Biochemist: A loop serine stands out in this site, since the starting design reaches its backbone from both helix 1 and helix 2. The target is a Bacteroidaceae 2-amino-4-hydroxy-6-hydroxymethyldihydropteridine pyrophosphokinase, and the binder is a 69-residue minibinder.

Target: MIYTISIGSNKHRKDNLALARRRLSELFPDICFSVEEETEPLFLHHSYLFSNQVARFVSDCQAKEIISLLKAIEREAGRTAEEKKQEIVRLDIDLLSCDSVIYKPEDLKRDYIVRGLKQLSPDNCG

Starting design: NKKSLEKLSLEENIKLLDELIKHYEKKGMSLEAAAVILSQLFYNNKALGRKFFKKQGYPESKIEEFLKQ

Co-folded model of the target and the binder:
Amino acid sequence: MIYTISIGSNKHRKDNLALARRRLSELFPDICFSVEEETEPLFLHHSYLFSNQVARFVSDCQAKEIISLLKAIEREAGRTAEEKKQEIVRLDIDLLSCDSVIYKPEDLKRDYIVRGLKQLSPDNCG
Amino acid sequence: NKKSLEKLSLEENIKLLDELIKHYEKKGMSLEAAAVILSQLFYNNKALGRKFFKKQGYPESKIEEFLKQ
Repeated sequence: MIYTISIGSNKHRKDNLALARRRLSELFPDICFSVEEETEPLFLHHSYLFSNQVARFVSDCQAKEIISLLKAIEREAGRTAEEKKQEIVRLDIDLLSCDSVIYKPEDLKRDYIVRGLKQLSPDNCG
Repeated sequence: NKKSLEKLSLEENIKLLDELIKHYEKKGMSLEAAAVILSQLFYNNKALGRKFFKKQGYPESKIEEFLKQ
């Protein structure tokens, strides 16, 4: 199955995206990432900038198992109740699709997601 | 998390794909660019991809080009 995910962070953005890329590459050796992109927050009271990537990989794991693995990586970055209240996102990894099955249709409409998906052509995944 | 575990019917999923391609067109994306993005979702089901793109009005030669990835 082909999986598409989004990766975002507004705190220690370089380190947390690097953590995500490292763990995801260990789990999914064929994973391809879009270029890291900075975006403005959509729904936050604080003006924390986000760094985002989109990724694609192949796995025989079921979507429920993939979500559990993604959540484990999020937990490695950590997040306190205080940070959640302050709208701090150390690492957020979302499952967007599995083959033609869409889990996050509103996310697939967002400009930064679409820009990331365009980069994930076969020529860009090495 | 429970939302990410919900399974859509085939009909519901096709409706979402219809909405996505129309959204991309509305944002000024070319028909070719939109098809290239969505064709990746059909890697493991090219027959469904052909049916979907034919319904959208793409020429058969272009559809085969997009699905040859």

Structural biologist: That serine is the target's Ser100. Every structure and outcome here is computed, and none rests on a measured affinity.

Biochemist: Is E19L/Q40R deleterious to binding?

Structural biologist: Yes, it is predicted to be, and the complex loses any reliable pose. The binder's Glu19, in helix 1, only grazes target Lys109, while Gln40, in helix 2, hydrogen-bonds to target Arg56. Arginine facing arginine could repel, though the leucine may share the blame.

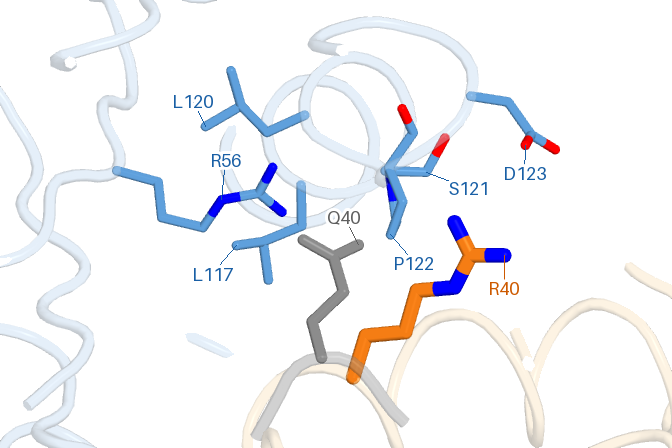
Q40R near target Arg56 and Pro122, with the old side chain gray, the new one orange and target residues blue. Dashes in these pictures mark polar contacts in a single prediction; the text counts only contacts that most of the models share.

Biochemist: What's the likely effect of L41F?

Structural biologist: Likely a gain in binding, so it becomes the running best. Leu41, in helix 2, makes a backbone-to-backbone hydrogen bond with target Ser100. Phenylalanine keeps that and also nestles against target Ser97, Ile102 and Leu108, apparently filling a largely nonpolar hollow. Elsewhere, binder Gln40 gains a hydrogen bond to the target's Leu117 backbone, and binder Leu16 loses touch with Ile102.

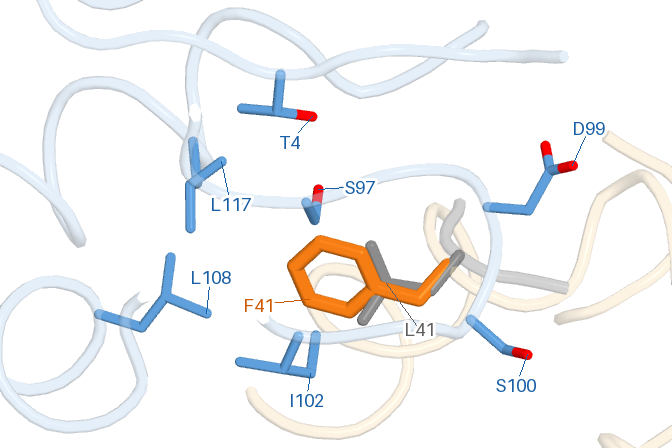
L41F among target Ser97, Ser100, Ile102 and Leu108.

Biochemist: Does the N13K/N44L variant outperform the running best?

Structural biologist: No, it is predicted to underperform badly, with no dependable placement. Asn13, in helix 1, hydrogen-bonds to the backbone of target Ser100 and Ile102 and touches Val101. Asn44, in a loop, hydrogen-bonds to target Asp99. Lysine probably cannot mimic the short amide, and leucine's side chain forms no hydrogen bonds, so either could be responsible.

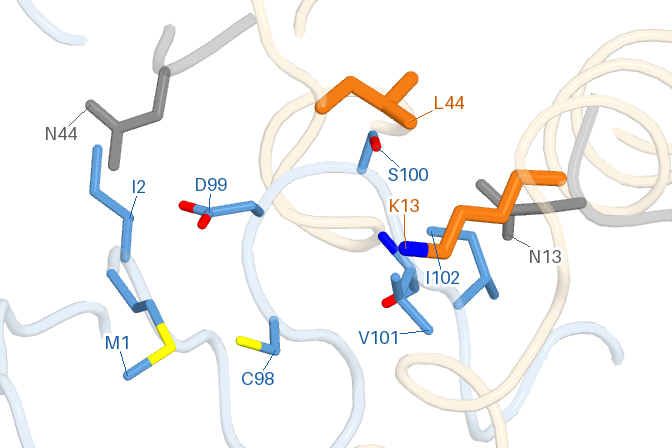
N13K/N44L laid onto the earlier pose, beside target Asp99, Ser100 and Ile102.

Biochemist: Would I regret ordering Y43K/N45D?

Structural biologist: No, predicted binding improves, and both substitutions are carried forward. In the loop after helix 2, Tyr43 rests against target Ile2, whereas lysine reaches Pro122 as well, perhaps using its flexible hydrocarbon stem. Asn45 has no steady partner, and aspartate merely brushes target Ser100. The credit cannot be divided between them.

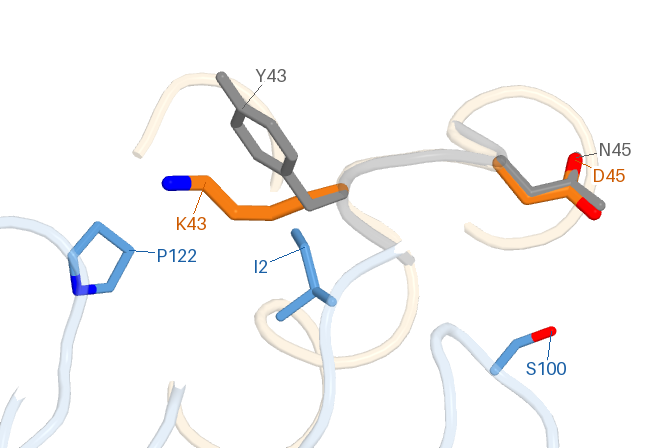
Y43K/N45D with target Ile2, Ser100 and Pro122.

Biochemist: What does M29Q/Q69M do to affinity?

Structural biologist: It sharply reduces predicted affinity and leaves the pose uncertain. The binder's loop residue Met29 lies against target Lys118, and its terminal Gln69 against Pro122. Glutamine may suit the lysine's nonpolar stem less well than methionine does, but the change at the terminus could matter as much.

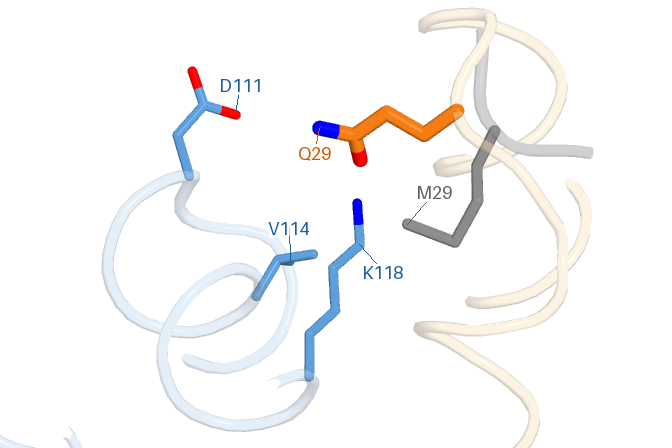
M29Q laid onto the earlier pose, near target Val114 and Lys118.

Biochemist: Should Y24K/Q69K be avoided?

Structural biologist: Yes, modelled binding drops steeply, and no convincing complex emerges. Tyr24, in helix 1, hydrogen-bonds to the backbone of target Leu108 and leans on Val114. Lysine gives up the ring and hydroxyl and brings positive charge near target Lys109. That is a plausible cause, but Gln69, beside Pro122, changes too.

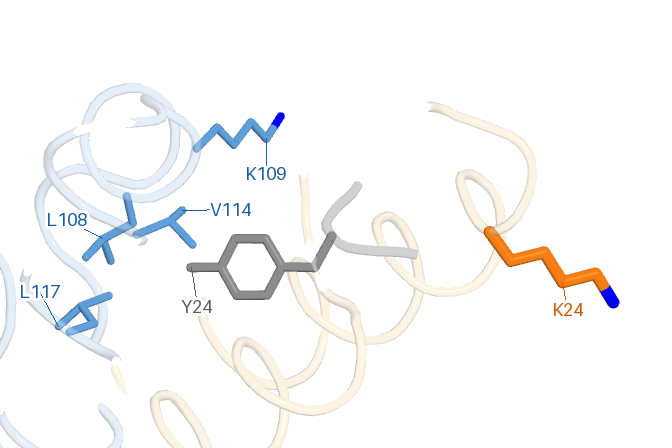
Y24K laid onto the earlier pose, near target Leu108, Lys109 and Val114.

Biochemist: Is I37K/F41Y deleterious?

Structural biologist: Yes, severely so in the prediction, which cannot place the binder with confidence. Ile37, in helix 2, sits against target Leu117 and Lys118, so lysine would put a charge beside a nonpolar residue and a like charge. Tyrosine adds a hydroxyl where binder Phe41 meets Ile102 and Leu108. Either might spoil the fit.

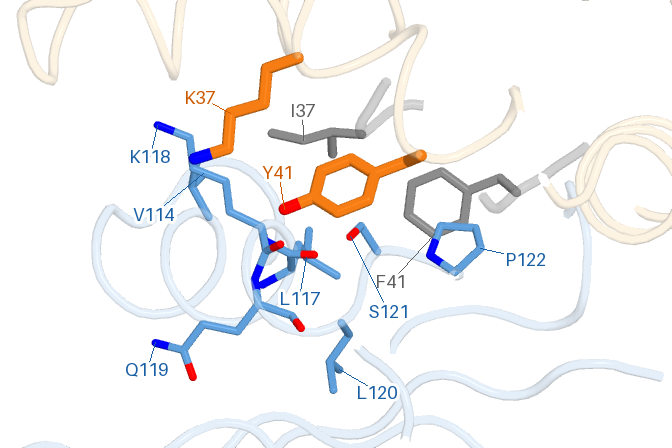
I37K/F41Y laid onto the earlier pose, with target Val114, Leu117 and Lys118.

Biochemist: What's the likely effect of K55R?

Structural biologist: Likely a large loss in binding, along with a trustworthy pose. Binder Lys55, in helix 3, has no steady contact with the target, and arginine keeps its charge. The contacts do not explain this result.

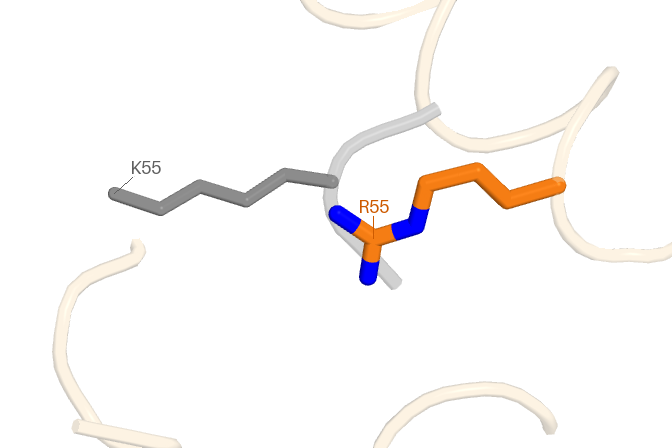
K55R laid onto the earlier pose, with no target residue close enough to draw.

Biochemist: Does F42N/Q69N outperform the running best?

Structural biologist: No, it is expected to fall far short, and its docking is unresolved. Phe42, in helix 2, covers target Ser100, and Gln69 touches Pro122. Asparagine is smaller than either and much more polar than phenylalanine, so both contacts may suffer.

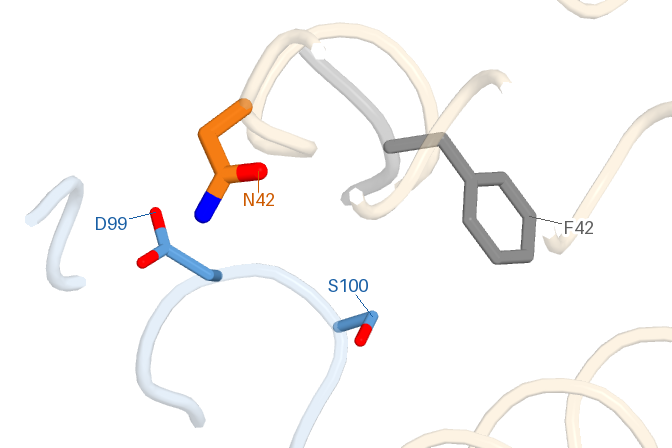
F42N laid onto the earlier pose, beside target Asp99 and Ser100.

Biochemist: Would I regret ordering Q69F?

Structural biologist: Probably; predicted binding gets much worse. Phenylalanine still meets target Pro122, as glutamine does, so the contacts offer no clear reason. It does show that a substitution at the terminus can be costly alone, which clouds the earlier pairs that alter Gln69.

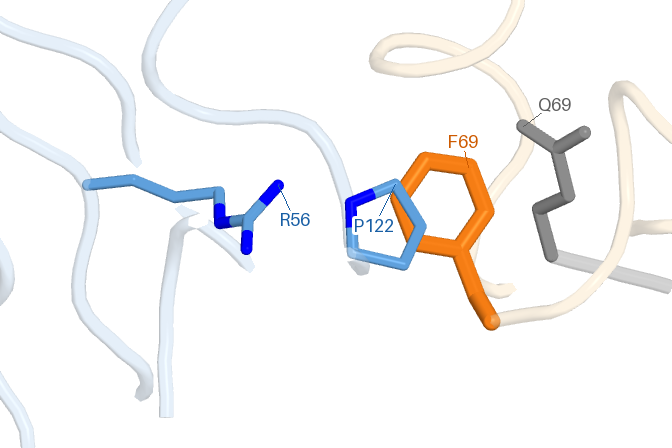
Q69F near target Arg56 and Pro122.

Biochemist: What does Y24T/M29F do to affinity?

Structural biologist: It greatly reduces computed affinity, with no credible pose. Threonine is probably too short to reach target Leu108 and Val114 as Tyr24 does. Phenylalanine puts a rigid ring where flexible Met29 meets target Lys118. Neither position is changed alone, so the blame stays unassigned.

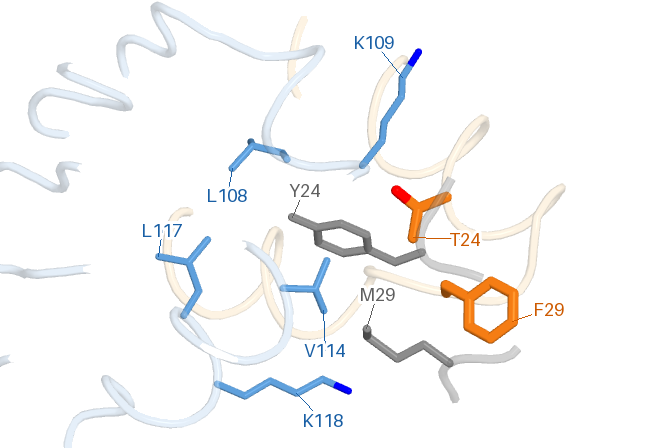
Y24T/M29F with target Leu108, Val114 and Lys118.

Biochemist: Should K2E be avoided?

Structural biologist: Not necessarily; it is predicted to be about neutral, and the running best stays. Neither lysine nor glutamate at this N-terminal loop position holds a steady target contact, which may be why reversing the charge matters little.

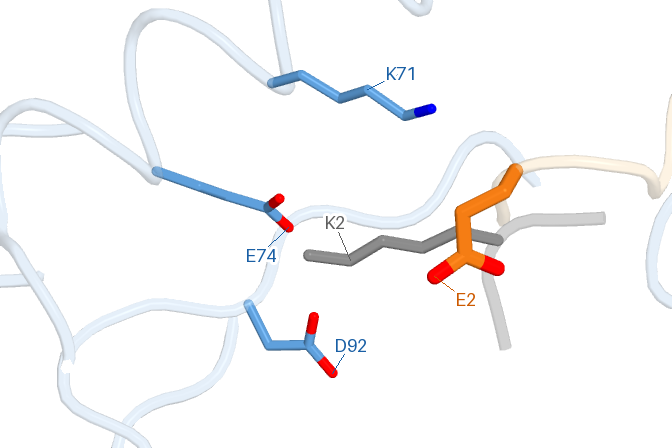
K2E near target Lys71, Glu74 and Asp92.

Biochemist: Is H23S deleterious?

Structural biologist: Yes, strongly in the prediction, and the binder's position becomes doubtful. His23, in helix 1, lies against target Lys109 and hydrogen-bonds to its backbone. Serine is probably too short to keep that bond, which may matter in this design.

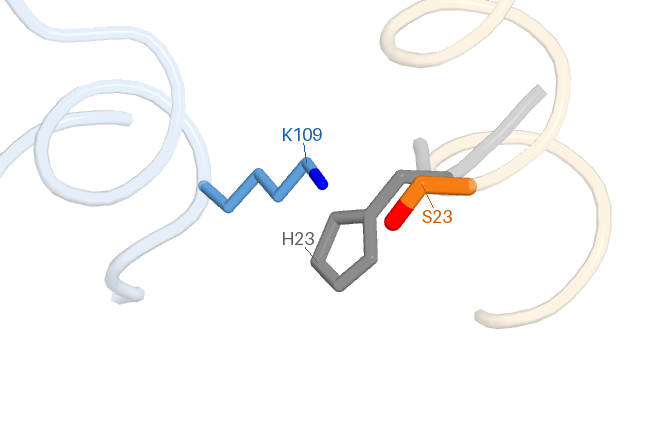
H23S laid onto the earlier pose, beside target Lys109.

Biochemist: What's the likely effect of F41W?

Structural biologist: Likely a large loss, with no well-defined complex. Phe41 fits among target Ser97, Ile102 and Leu108 while its backbone bonds to Ser100. Tryptophan may overfill that space, which would make phenylalanine a better size than either it or leucine.

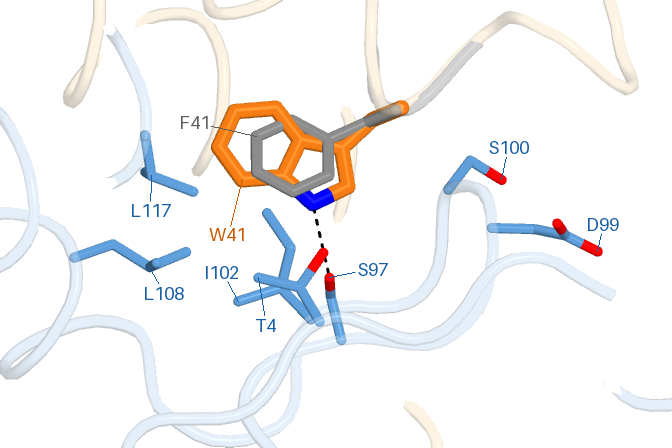
F41W among target Ser97, Ser100, Ile102 and Leu108.

Biochemist: Does L5V/H23S outperform the running best?

Structural biologist: Yes, it is predicted to, and both substitutions are kept. In the N-terminal loop, Leu5 touches target Ala63, Ile67 and Tyr103, and the smaller valine trades Ala63 for Lys64. Ser23 stays against target Lys109 without histidine's hydrogen bond, but binder Lys27 now bonds to that backbone, and binder Leu16 regains Ile102. Since H23S alone fares so poorly, valine appears to change what position 23 tolerates, perhaps by letting helix 1 settle differently. L5V is not tried by itself.

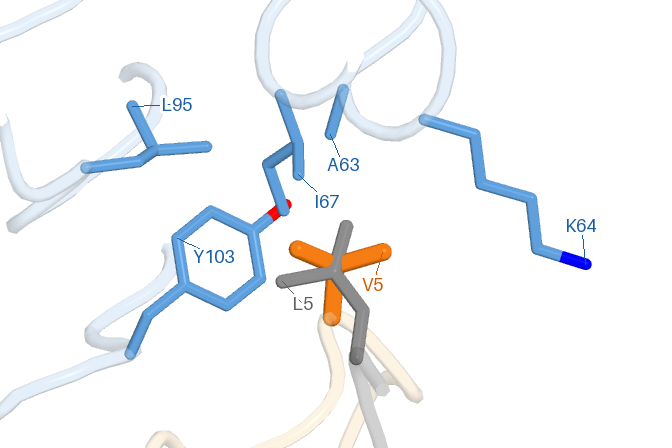
L5V near target Ala63, Lys64, Ile67 and Tyr103.

Biochemist: Would I regret ordering K3M/I37Y?

Structural biologist: Probably; modelled binding is far worse and the pose unreliable. Binder Lys3, in the N-terminal loop, has no steady target contact, while Ile37 fits against target Leu117 and Lys118. Crowding by tyrosine is the easier explanation, though methionine is not cleared.

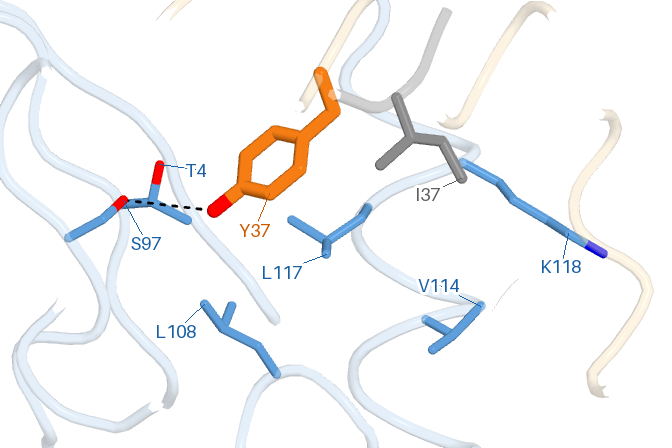
I37Y near target Val114, Leu117 and Lys118.

Biochemist: Which design comes out best overall?

Structural biologist: The one carrying L5V/H23S/L41F/Y43K/N45D. Its predicted binding is far better than the starting design's, and its interface is modelled with confidence.

Final design: NKKSVEKLSLEENIKLLDELIKSYEKKGMSLEAAAVILSQFFKNDKALGRKFFKKQGYPESKIEEFLKQ

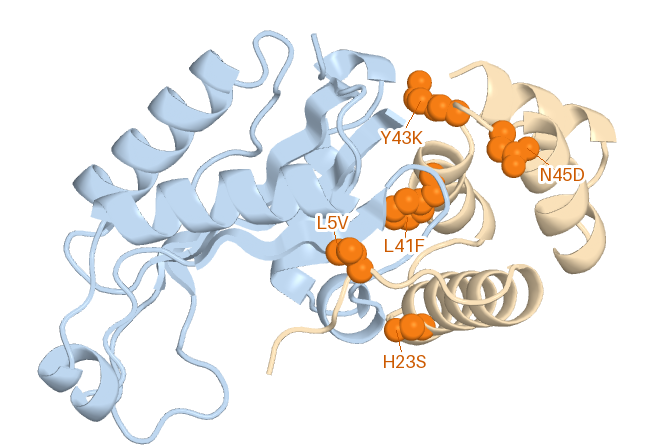
The final complex, with the target pale blue, the binder pale orange and side chains that differ from the start as orange spheres.

Biochemist: So what does this target want from a binder?

Structural biologist: The predictions most clearly favor phenylalanine at binder position 41, against target Ser97, Ile102 and Leu108. Around it, the modelled interface uses short amides, Asn13 and Asn44, to hydrogen-bond to the target's loop from Asp99 to Ile102, with Phe42 covering Ser100. Helix 1 lays Leu16, Leu17 and Leu20 along target Ile102, Pro105 and Leu108. Binder Tyr24 and Lys27 bond to the target's backbone, and Lys27 also pairs with Asp111. Nonpolar Met29 and Ile37 meet target Lys118, and Ile37 also meets Leu117.

At the edges, the predictions favor binder Val5 together with Ser23, Lys43 together with Asp45, and glutamine at 69. Binder Lys2 forms salt bridges with target Glu74, Asp92 and Asp94 in the final model, although its earlier reversal is about neutral.

They disfavor tryptophan at 41, phenylalanine at 69, arginine at 55, and serine at 23 while Leu5 remains. Lysine at 13, 24 or 37, arginine at 40 and tyrosine at 37 or 41 also look risky, but that evidence comes only from paired substitutions.